# Reading a minibinder's interface with a DUF3887 protein, one mutation at a time

The most distinctive residue at this site is a target isoleucine that does two jobs: its backbone hydrogen-bonds to a binder strand while its side chain packs against that same strand. The target is a DUF3887 domain-containing protein from Lachnospiraceae, and its partner is an 89-residue minibinder. All structures and binding effects here are computed, with nothing measured.

Target: MKKKMIRMMTGMCILAGLLFGCAGSQRLSDNFDEAEVKEAAKNIIVTLNSGEVEALVDEQWNAVMKGAVDSEMLEDQILPIVEELGEFEGFDKEAVTGSKDPDTEQEFAVAVIKAKYEKRKAQFTISFDEDMKVAGFFIK

Starting binder: NLYNFNYSKLRGSLERLIKAVKKLGGLELAYNKKKDIYFFIIIVKGSPEIYIFASKDLNDVLDVLFEVLQEIVRDHMGEEVLKEILKPQ

Predicted complex (target, then binder):
């Protein structure tokens, strides 16, 4: 049986960027524009708030995310949770960092956006591939 | 085979983490056979927390899942409960 290489040690940078935002992340690659990434992430949040889940999947998900989450799942399981936050009141904090898959060398931009809603704040962690499609999506 | 032994220990902790988080909400860990994609979806009840991660590499999905579950347990049940769950059985 082939022994697993030292992948876990190098993979922690990707995981830290996706899970913890800027604290465990790398410099944003020159392939990304920080201002563009921030605006794309805010547009994802606005689209989600509006309930336009088919547009979100069709236009914003990358191929891997489409294999995991379709518009029916977003509508049935996720929109009700977002609606419980109440009315969207605006964005509070915005940060962007880089992430890199050490095995494929694929680069990602990770946006951490804090949004204010009527009932509480929510933190969105949204990663983008080099085509600016969503590769990962967390709400906390 | 030290790696396999370490994964066996992590599997026990992972199973206990999964059990704990399922008490808090929905958790799906699945495989899309047609696209060869592994993914998880976690939705925490009573909190608008959603965690979605997908990859063609199962180990990536399990590594992220392990960290996400720890964060959820820490946030909702406290550090002492997390330490008990992570103890070897």
């Amino acid at each position: 049986m082939k022994k697993k290489m030292i992948r876990m040690m190098t993979g922690m940078c990707i995981l830290a960027g996706l899970l913890f935002g800027c604290a465990g992340s790398q410099r944003l690659s020159d392939n990304f524009d920080e201002a563009e990434v921030k605006e794309a992430a805010k547009n994802i949040i606005v689209t989600l708030n509006s309930g336009e889940v088919e547009a979100l999947v069709d236009e914003q998900w990358n191929a891997v995310m489409k294999g995991a989450v379709d518009s029916e799942m977003l509508e049935d399981q996720i929109l009700p949770i977002v609606e419980e936050l109440g009315e969207f009141e605006g964005f509070d904090k915005e940060a962007v960092t880089g992430s890199k898959d050490p095995d494929t060398e694929q680069e990602f931009a990770v946006a951490v956006i804090k949004a204010k809603y009527e009932k509480r704040k929510a933190q969105f962690t949204i990663s983008f591939d080099e085509d600016m499609k969503v590769a990962g999506f967390f709400i906390k | 085979n030290l790696y396999n032994f370490n994964y066996s220990k992590l599997r026990g902790s992972l199973e206990r983490l999964i059990k704990a988080v399922k008490k808090l909400g929905g958790l799906e860990l699945a495989y899309n056979k047609k696209k060869d994609i592994y993914f998880f979806i976690i939705i925490v009840k009573g909190s608008p927390e959603i965690y979605i991660f997908a990859s063609k590499d199962l180990n990536d999905v399990l590594d992220v899942l392990f960290e996400v579950l720890q964060e959820i347990v820490r946030d909702h049940m406290g550090e002492e409960v997390l330490k008990e769950i992570l103890k070897p059985q």

That isoleucine is Ile139, which pairs with the binder's third strand along with target Phe137. Each step mutates the template, meaning the best binder so far, and is judged against it.

## 1. Ile50 to valine, Asp57 to asparagine

Valine goes in place of Ile50, which packs against target Ile78, Ile81 and Ile139 from the third strand, and asparagine in place of Asp57, a loop residue salt-bridged to target Arg7. The predicted effect on binding is positive.

Valine keeps the same partners and backbone bond, while Asn57 has no lasting contact. The contacts don't explain the gain or say which mutation supplies it. Both enter the template.

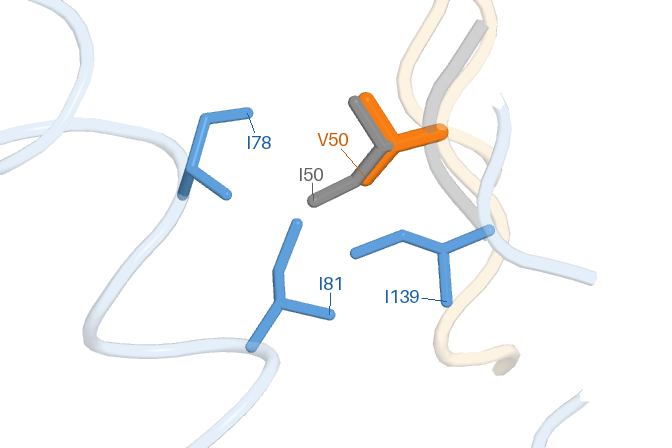
Valine (orange) in place of Ile50 (gray), with target Ile78, Ile81 and Ile139 (blue). Here and below, any dashes link polar atoms that lie close in one sampled model; the discussion ignores those that don't recur across predictions.

## 2. Ile41 to alanine

Alanine goes in place of Ile41, which rests on target Met73 from the second strand. The computed binding call is a loss.

Alanine hardly reaches Met73, and the binder shifts. The methionine probably needs a larger hydrophobic partner, so Ile41 stays.

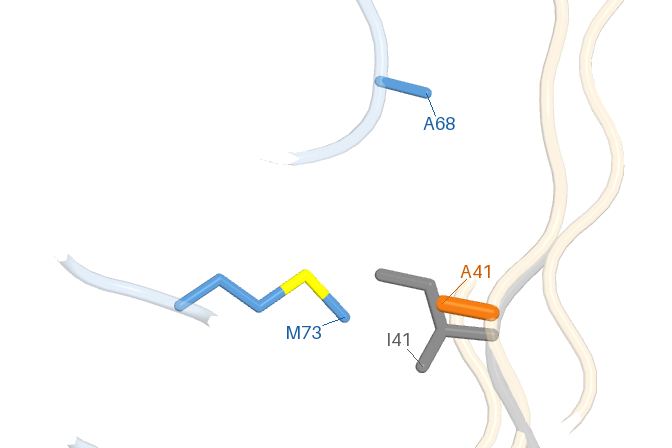
Alanine in place of Ile41, with target Ala68 and Met73.

## 3. Ile52 to phenylalanine

Third-strand Ile52 touches target Met65 and Val69 and shares a backbone hydrogen bond with Phe137. Phenylalanine in its place is predicted to leave the binder less able to bind.

The packing survives but the hydrogen bond goes, perhaps because the ring pries the strands apart. The template keeps Ile52.

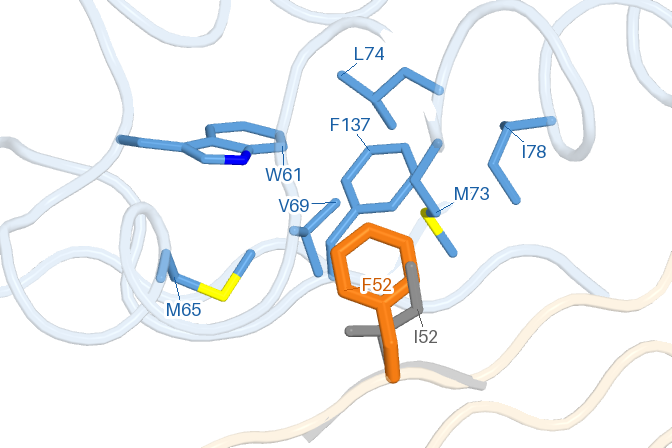
Phenylalanine in place of Ile52, with target Met65, Val69 and Phe137.

## 4. Asp63 to arginine

Arginine goes in place of Asp63, a second-helix residue that only grazes target Met8 in this template. Honestly, the modelled mutant looks like an improvement.

The binder shifts, with Arg63 lying against target Pro102 and Asn57 hydrogen-bonding to target Asp103. A long side chain without negative charge plausibly suits this acidic loop. Arg63 is carried forward.

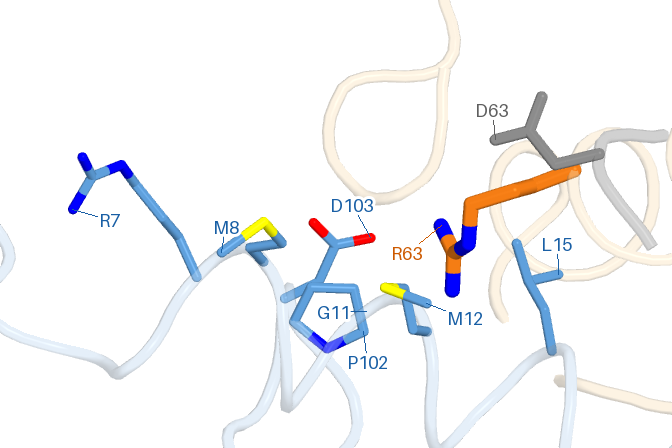
Arginine in place of Asp63, with target Met8, Pro102 and Asp103.

## 5. Tyr3 to asparagine, Glu49 to aspartate

Asparagine goes in place of Tyr3, a loop residue touching target Pro102, and aspartate in place of third-strand Glu49, which lies against target Lys140. The predicted effect is neutral.

Asn3 only brushes Pro102, and Asp49 keeps Lys140. Binder Leu2 picks up target Gly21 while Arg63 leaves Pro102, so small changes may cancel. Neither mutation is kept.

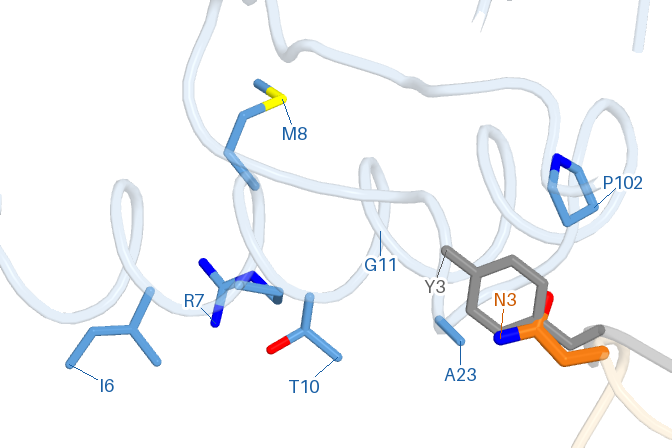
Asparagine in place of Tyr3, with target Ala23 and Pro102.

## 6. Val50 to methionine

Methionine goes in place of Val50, currently against target Ile78 and Ile139. The binding call comes out as a predicted loss.

Methionine keeps the backbone bond and even adds target Ile81 and Phe137. A compact, beta-branched residue probably fits this strand better than a long, flexible one. Val50 stays.

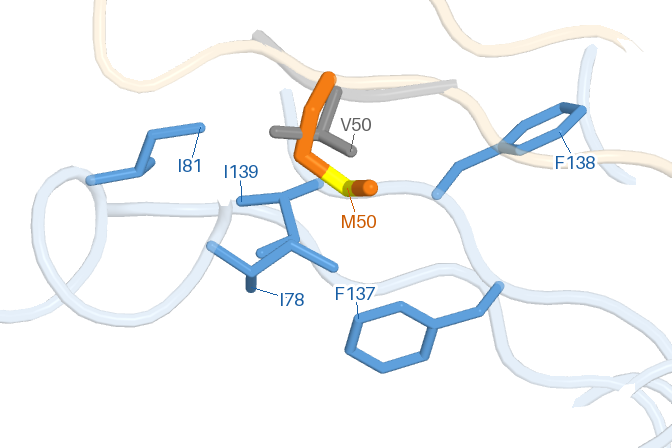
Methionine in place of Val50, with target Ile78, Ile81, Phe137 and Ile139.

## 7. Phe53 to methionine

Third-strand Phe53 has no consistent target contact here. Methionine in its place is expected to leave the binder just as able to bind.

It merely skims target Leu19 and Phe20, likely too lightly to matter. The template is unchanged.

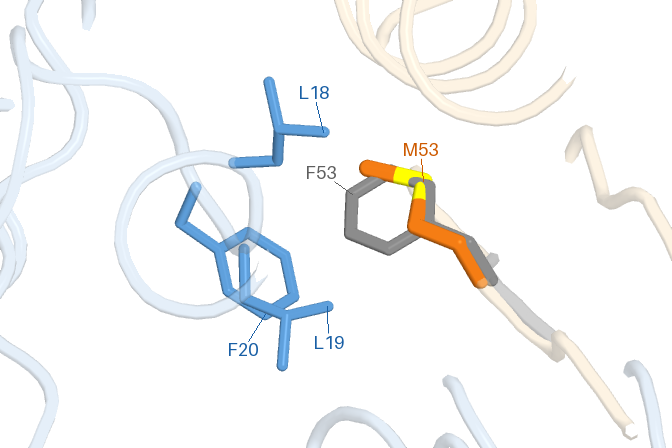
Methionine in place of Phe53, with target Leu18, Leu19 and Phe20.

## 8. Asn32 to glutamine

Glutamine goes in place of first-strand Asn32, which hydrogen-bonds to the backbone of target Gly67. In the prediction, this mutant looks like a step backward.

Gln32 loses the bond and scarcely meets Gly67. The extra methylene probably misplaces the amide, and Asn32 is retained.

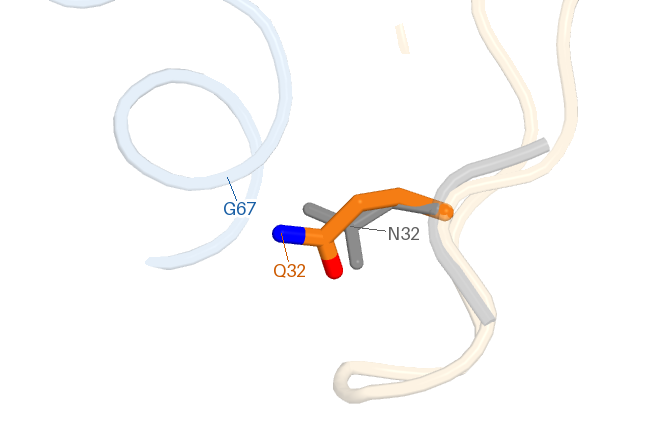
Glutamine in place of Asn32, with target Gly67.

## 9. Asp60 to serine

Serine goes in place of Asp60, on the second helix close to target Asp101 and Asp103. The computed effect on binding is positive.

Ser60 hydrogen-bonds to Asp101, while binder Asn57 trades its Asp103 bond for contact with target Thr104. Exchanging charge repulsion for a hydrogen bond is the likely benefit. Ser60 joins the template.

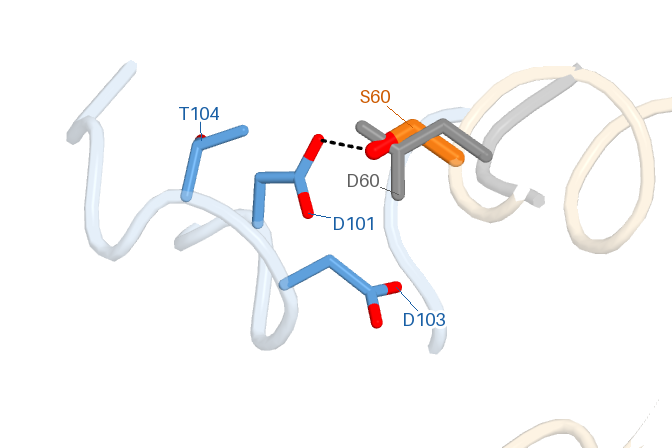
Serine in place of Asp60, with target Asp101, Asp103 and Thr104.

## 10. Tyr3 to phenylalanine

Phenylalanine goes in place of Tyr3, which has no settled target contact in this template. The predicted binding call is no change.

The ring meets target Phe20, Gly21, Ala23, Gly24 and Pro102, but contacts from this terminal loop seem to be worth little. Tyr3 stays.

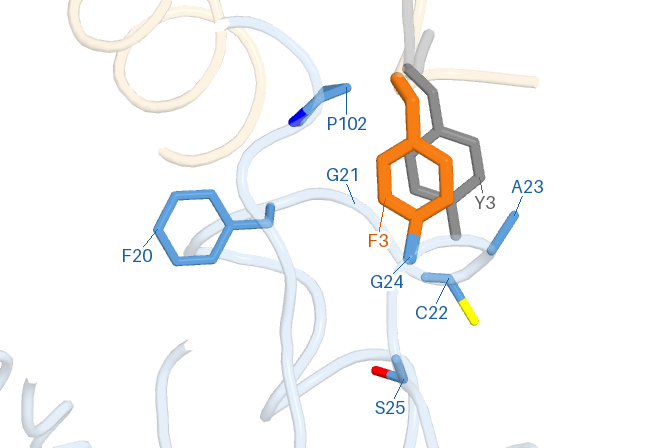
Phenylalanine in place of Tyr3, with target Phe20, Gly21, Ala23, Gly24 and Pro102.

## 11. Tyr3 to leucine

Next comes leucine in place of the same unengaged Tyr3. The variant is expected to bind about as well as the template.

Leu3 reaches target Ala23 and Pro102, apparently to little benefit, and is not kept.

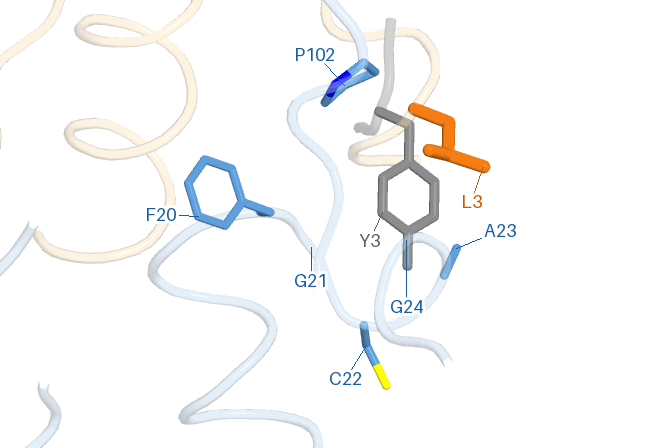
Leucine in place of Tyr3, with target Ala23 and Pro102.

## 12. Leu10 to tyrosine

Tyrosine goes in place of first-helix Leu10, which has no regular target partner. Honestly, the modelled mutant looks like a wash.

Tyr10 finds no partner either, probably being too far away, although other binder residues gain contacts with target Leu19 and Phe20. Leu10 remains.

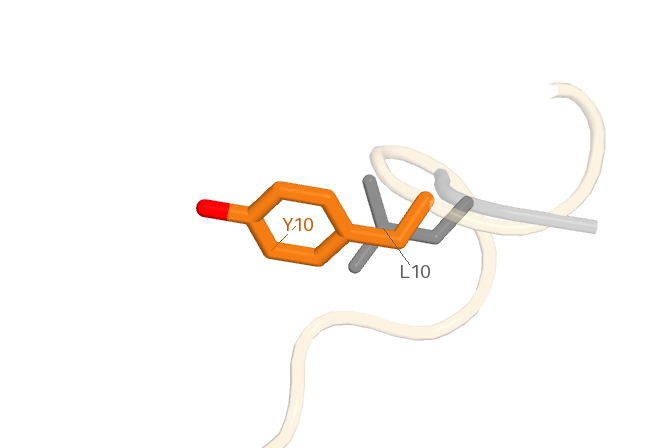
Tyrosine in place of Leu10, with no target residue near enough to draw.

## 13. Val50 to aspartate

Aspartate goes in place of Val50, now nestled among target Ile78, Ile81 and Ile139. The predicted effect is strongly negative.

The backbone bond holds, but the Ile81 contact disappears and the binder shifts. Burying a charge among isoleucines is the likely cost. The template keeps Val50.

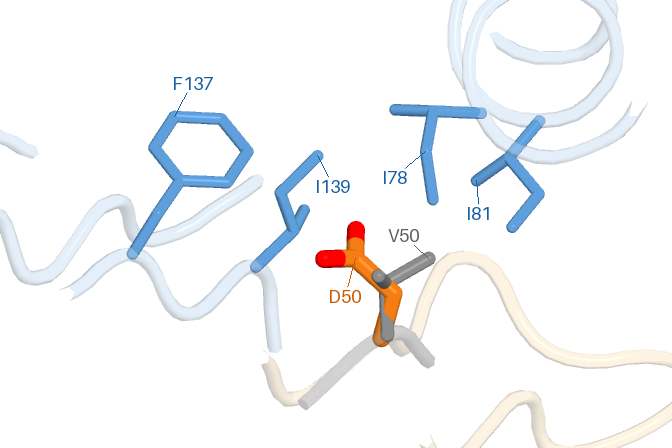
Aspartate in place of Val50, with target Ile78, Ile81 and Ile139.

## 14. Phe39 to glutamate, Ser55 to tyrosine

Glutamate goes in place of second-strand Phe39, which rests on target Ala68, and tyrosine in place of third-strand Ser55, which grazes target Val64. The computed binding call is a large loss.

Glu39 still meets Ala68, while Tyr55 hydrogen-bonds to the backbone of target Leu19 and leans on Phe20. Binder Pro48 loses its packing with target Leu85 and Arg120, though it gains a backbone bond to the latter, and Ile52 loses target Val69. The third strand may be unsettled, but this step can't apportion blame. Both mutations are dropped.

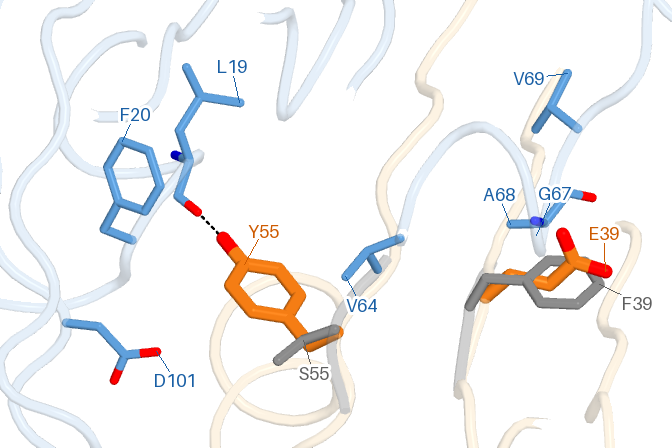
Glutamate in place of Phe39 and tyrosine in place of Ser55, with target Leu19, Phe20, Val64 and Ala68.

## 15. Tyr3 to arginine

Arginine goes in place of Tyr3, still without a stable partner. The binder is predicted to be just as able to bind.

Arg3 touches target Pro102, and the position seems indifferent even to a positive charge. Tyr3 stays.

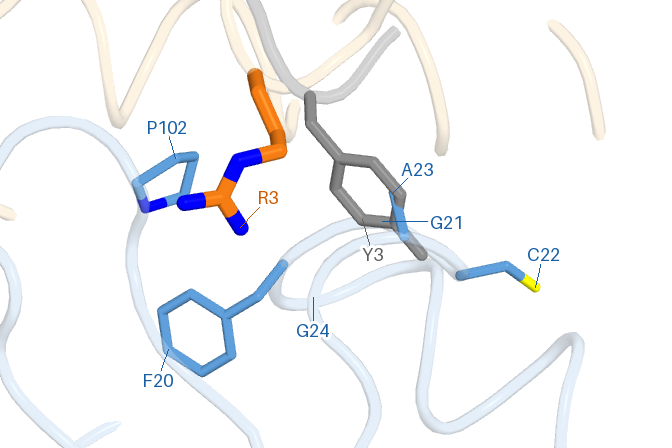
Arginine in place of Tyr3, with target Ala23 and Pro102.

## 16. Arg63 to methionine

Methionine goes in place of Arg63, which now salt-bridges target Asp101 and Asp103 and lies on Pro102. As modelled, the mutant looks like an improvement.

Met63 gives up the bridges and packs against target Phe20 and Pro102. Read alongside step 4, this suggests that nonpolar reach matters more here than positive charge. Met63 is kept.

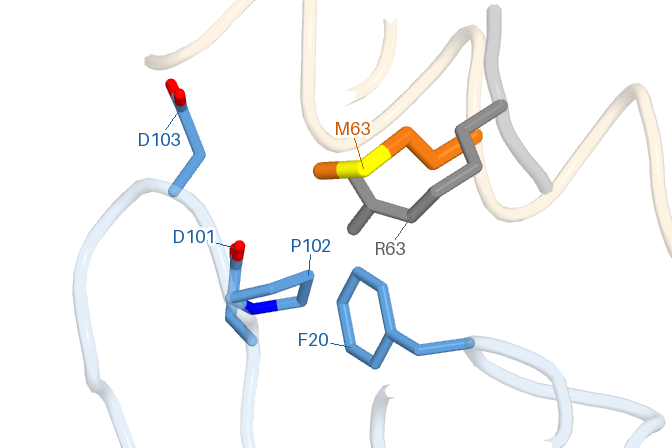
Methionine in place of Arg63, with target Phe20, Asp101, Pro102 and Asp103.

## 17. Phe39 to aspartate

Aspartate goes in place of Phe39, the partner of target Ala68. The predicted effect is neutral, and the template stands.

Asp39 still touches Ala68, so the ring appears dispensable. That points toward Tyr55 as the trouble in step 14, although neither mutation from that step is tested alone.

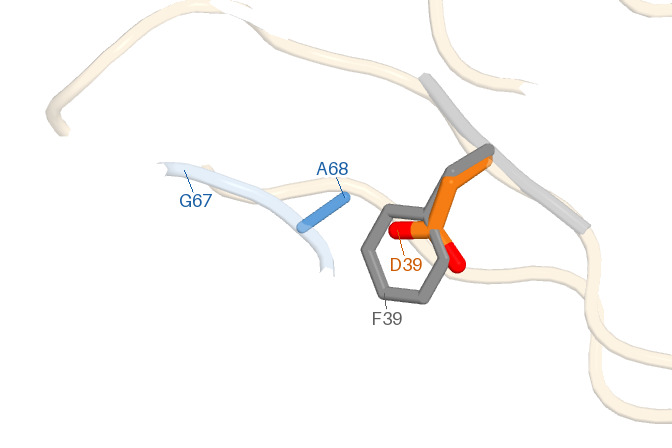
Aspartate in place of Phe39, with target Gly67 and Ala68.

## What the target wants

The best design comes from step 16. It carries Val50, Asn57, Ser60 and Met63, and is predicted to bind far better than the start.

Final binder: NLYNFNYSKLRGSLERLIKAVKKLGGLELAYNKKKDIYFFIIIVKGSPEVYIFASKNLNSVLMVLFEVLQEIVRDHMGEEVLKEILKPQ

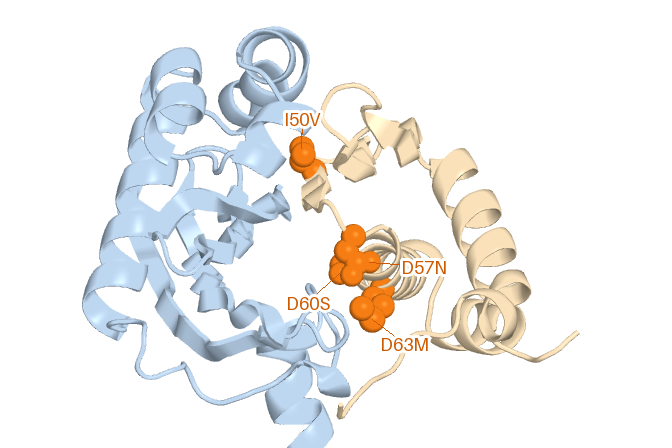
The final complex, with the target pale blue, the binder pale orange and the side chains changed from the start as orange spheres.

The predictions favor a third strand paired with target Phe137 and Ile139, with beta-branched hydrophobic residues at binder positions 50 and 52. Beside it, they favor a substantial hydrophobic side chain at 41 for target Met73 and asparagine at 32 for the backbone of target Gly67.

Facing the target's acidic Asp101 to Asp103 stretch, they favor uncharged binder residues: a small hydrogen-bond donor at 60 and a long nonpolar chain at 63. Asn57 fits that pattern, though its own contribution is not isolated. Binder positions 3, 10, 39 and 53 tolerate the single mutations tried.

On the same computed evidence, avoid aspartate or methionine at 50, phenylalanine at 52, truncation at 41, a longer amide at 32, aspartate at 60 or 63, and probably a bulky ring at 55.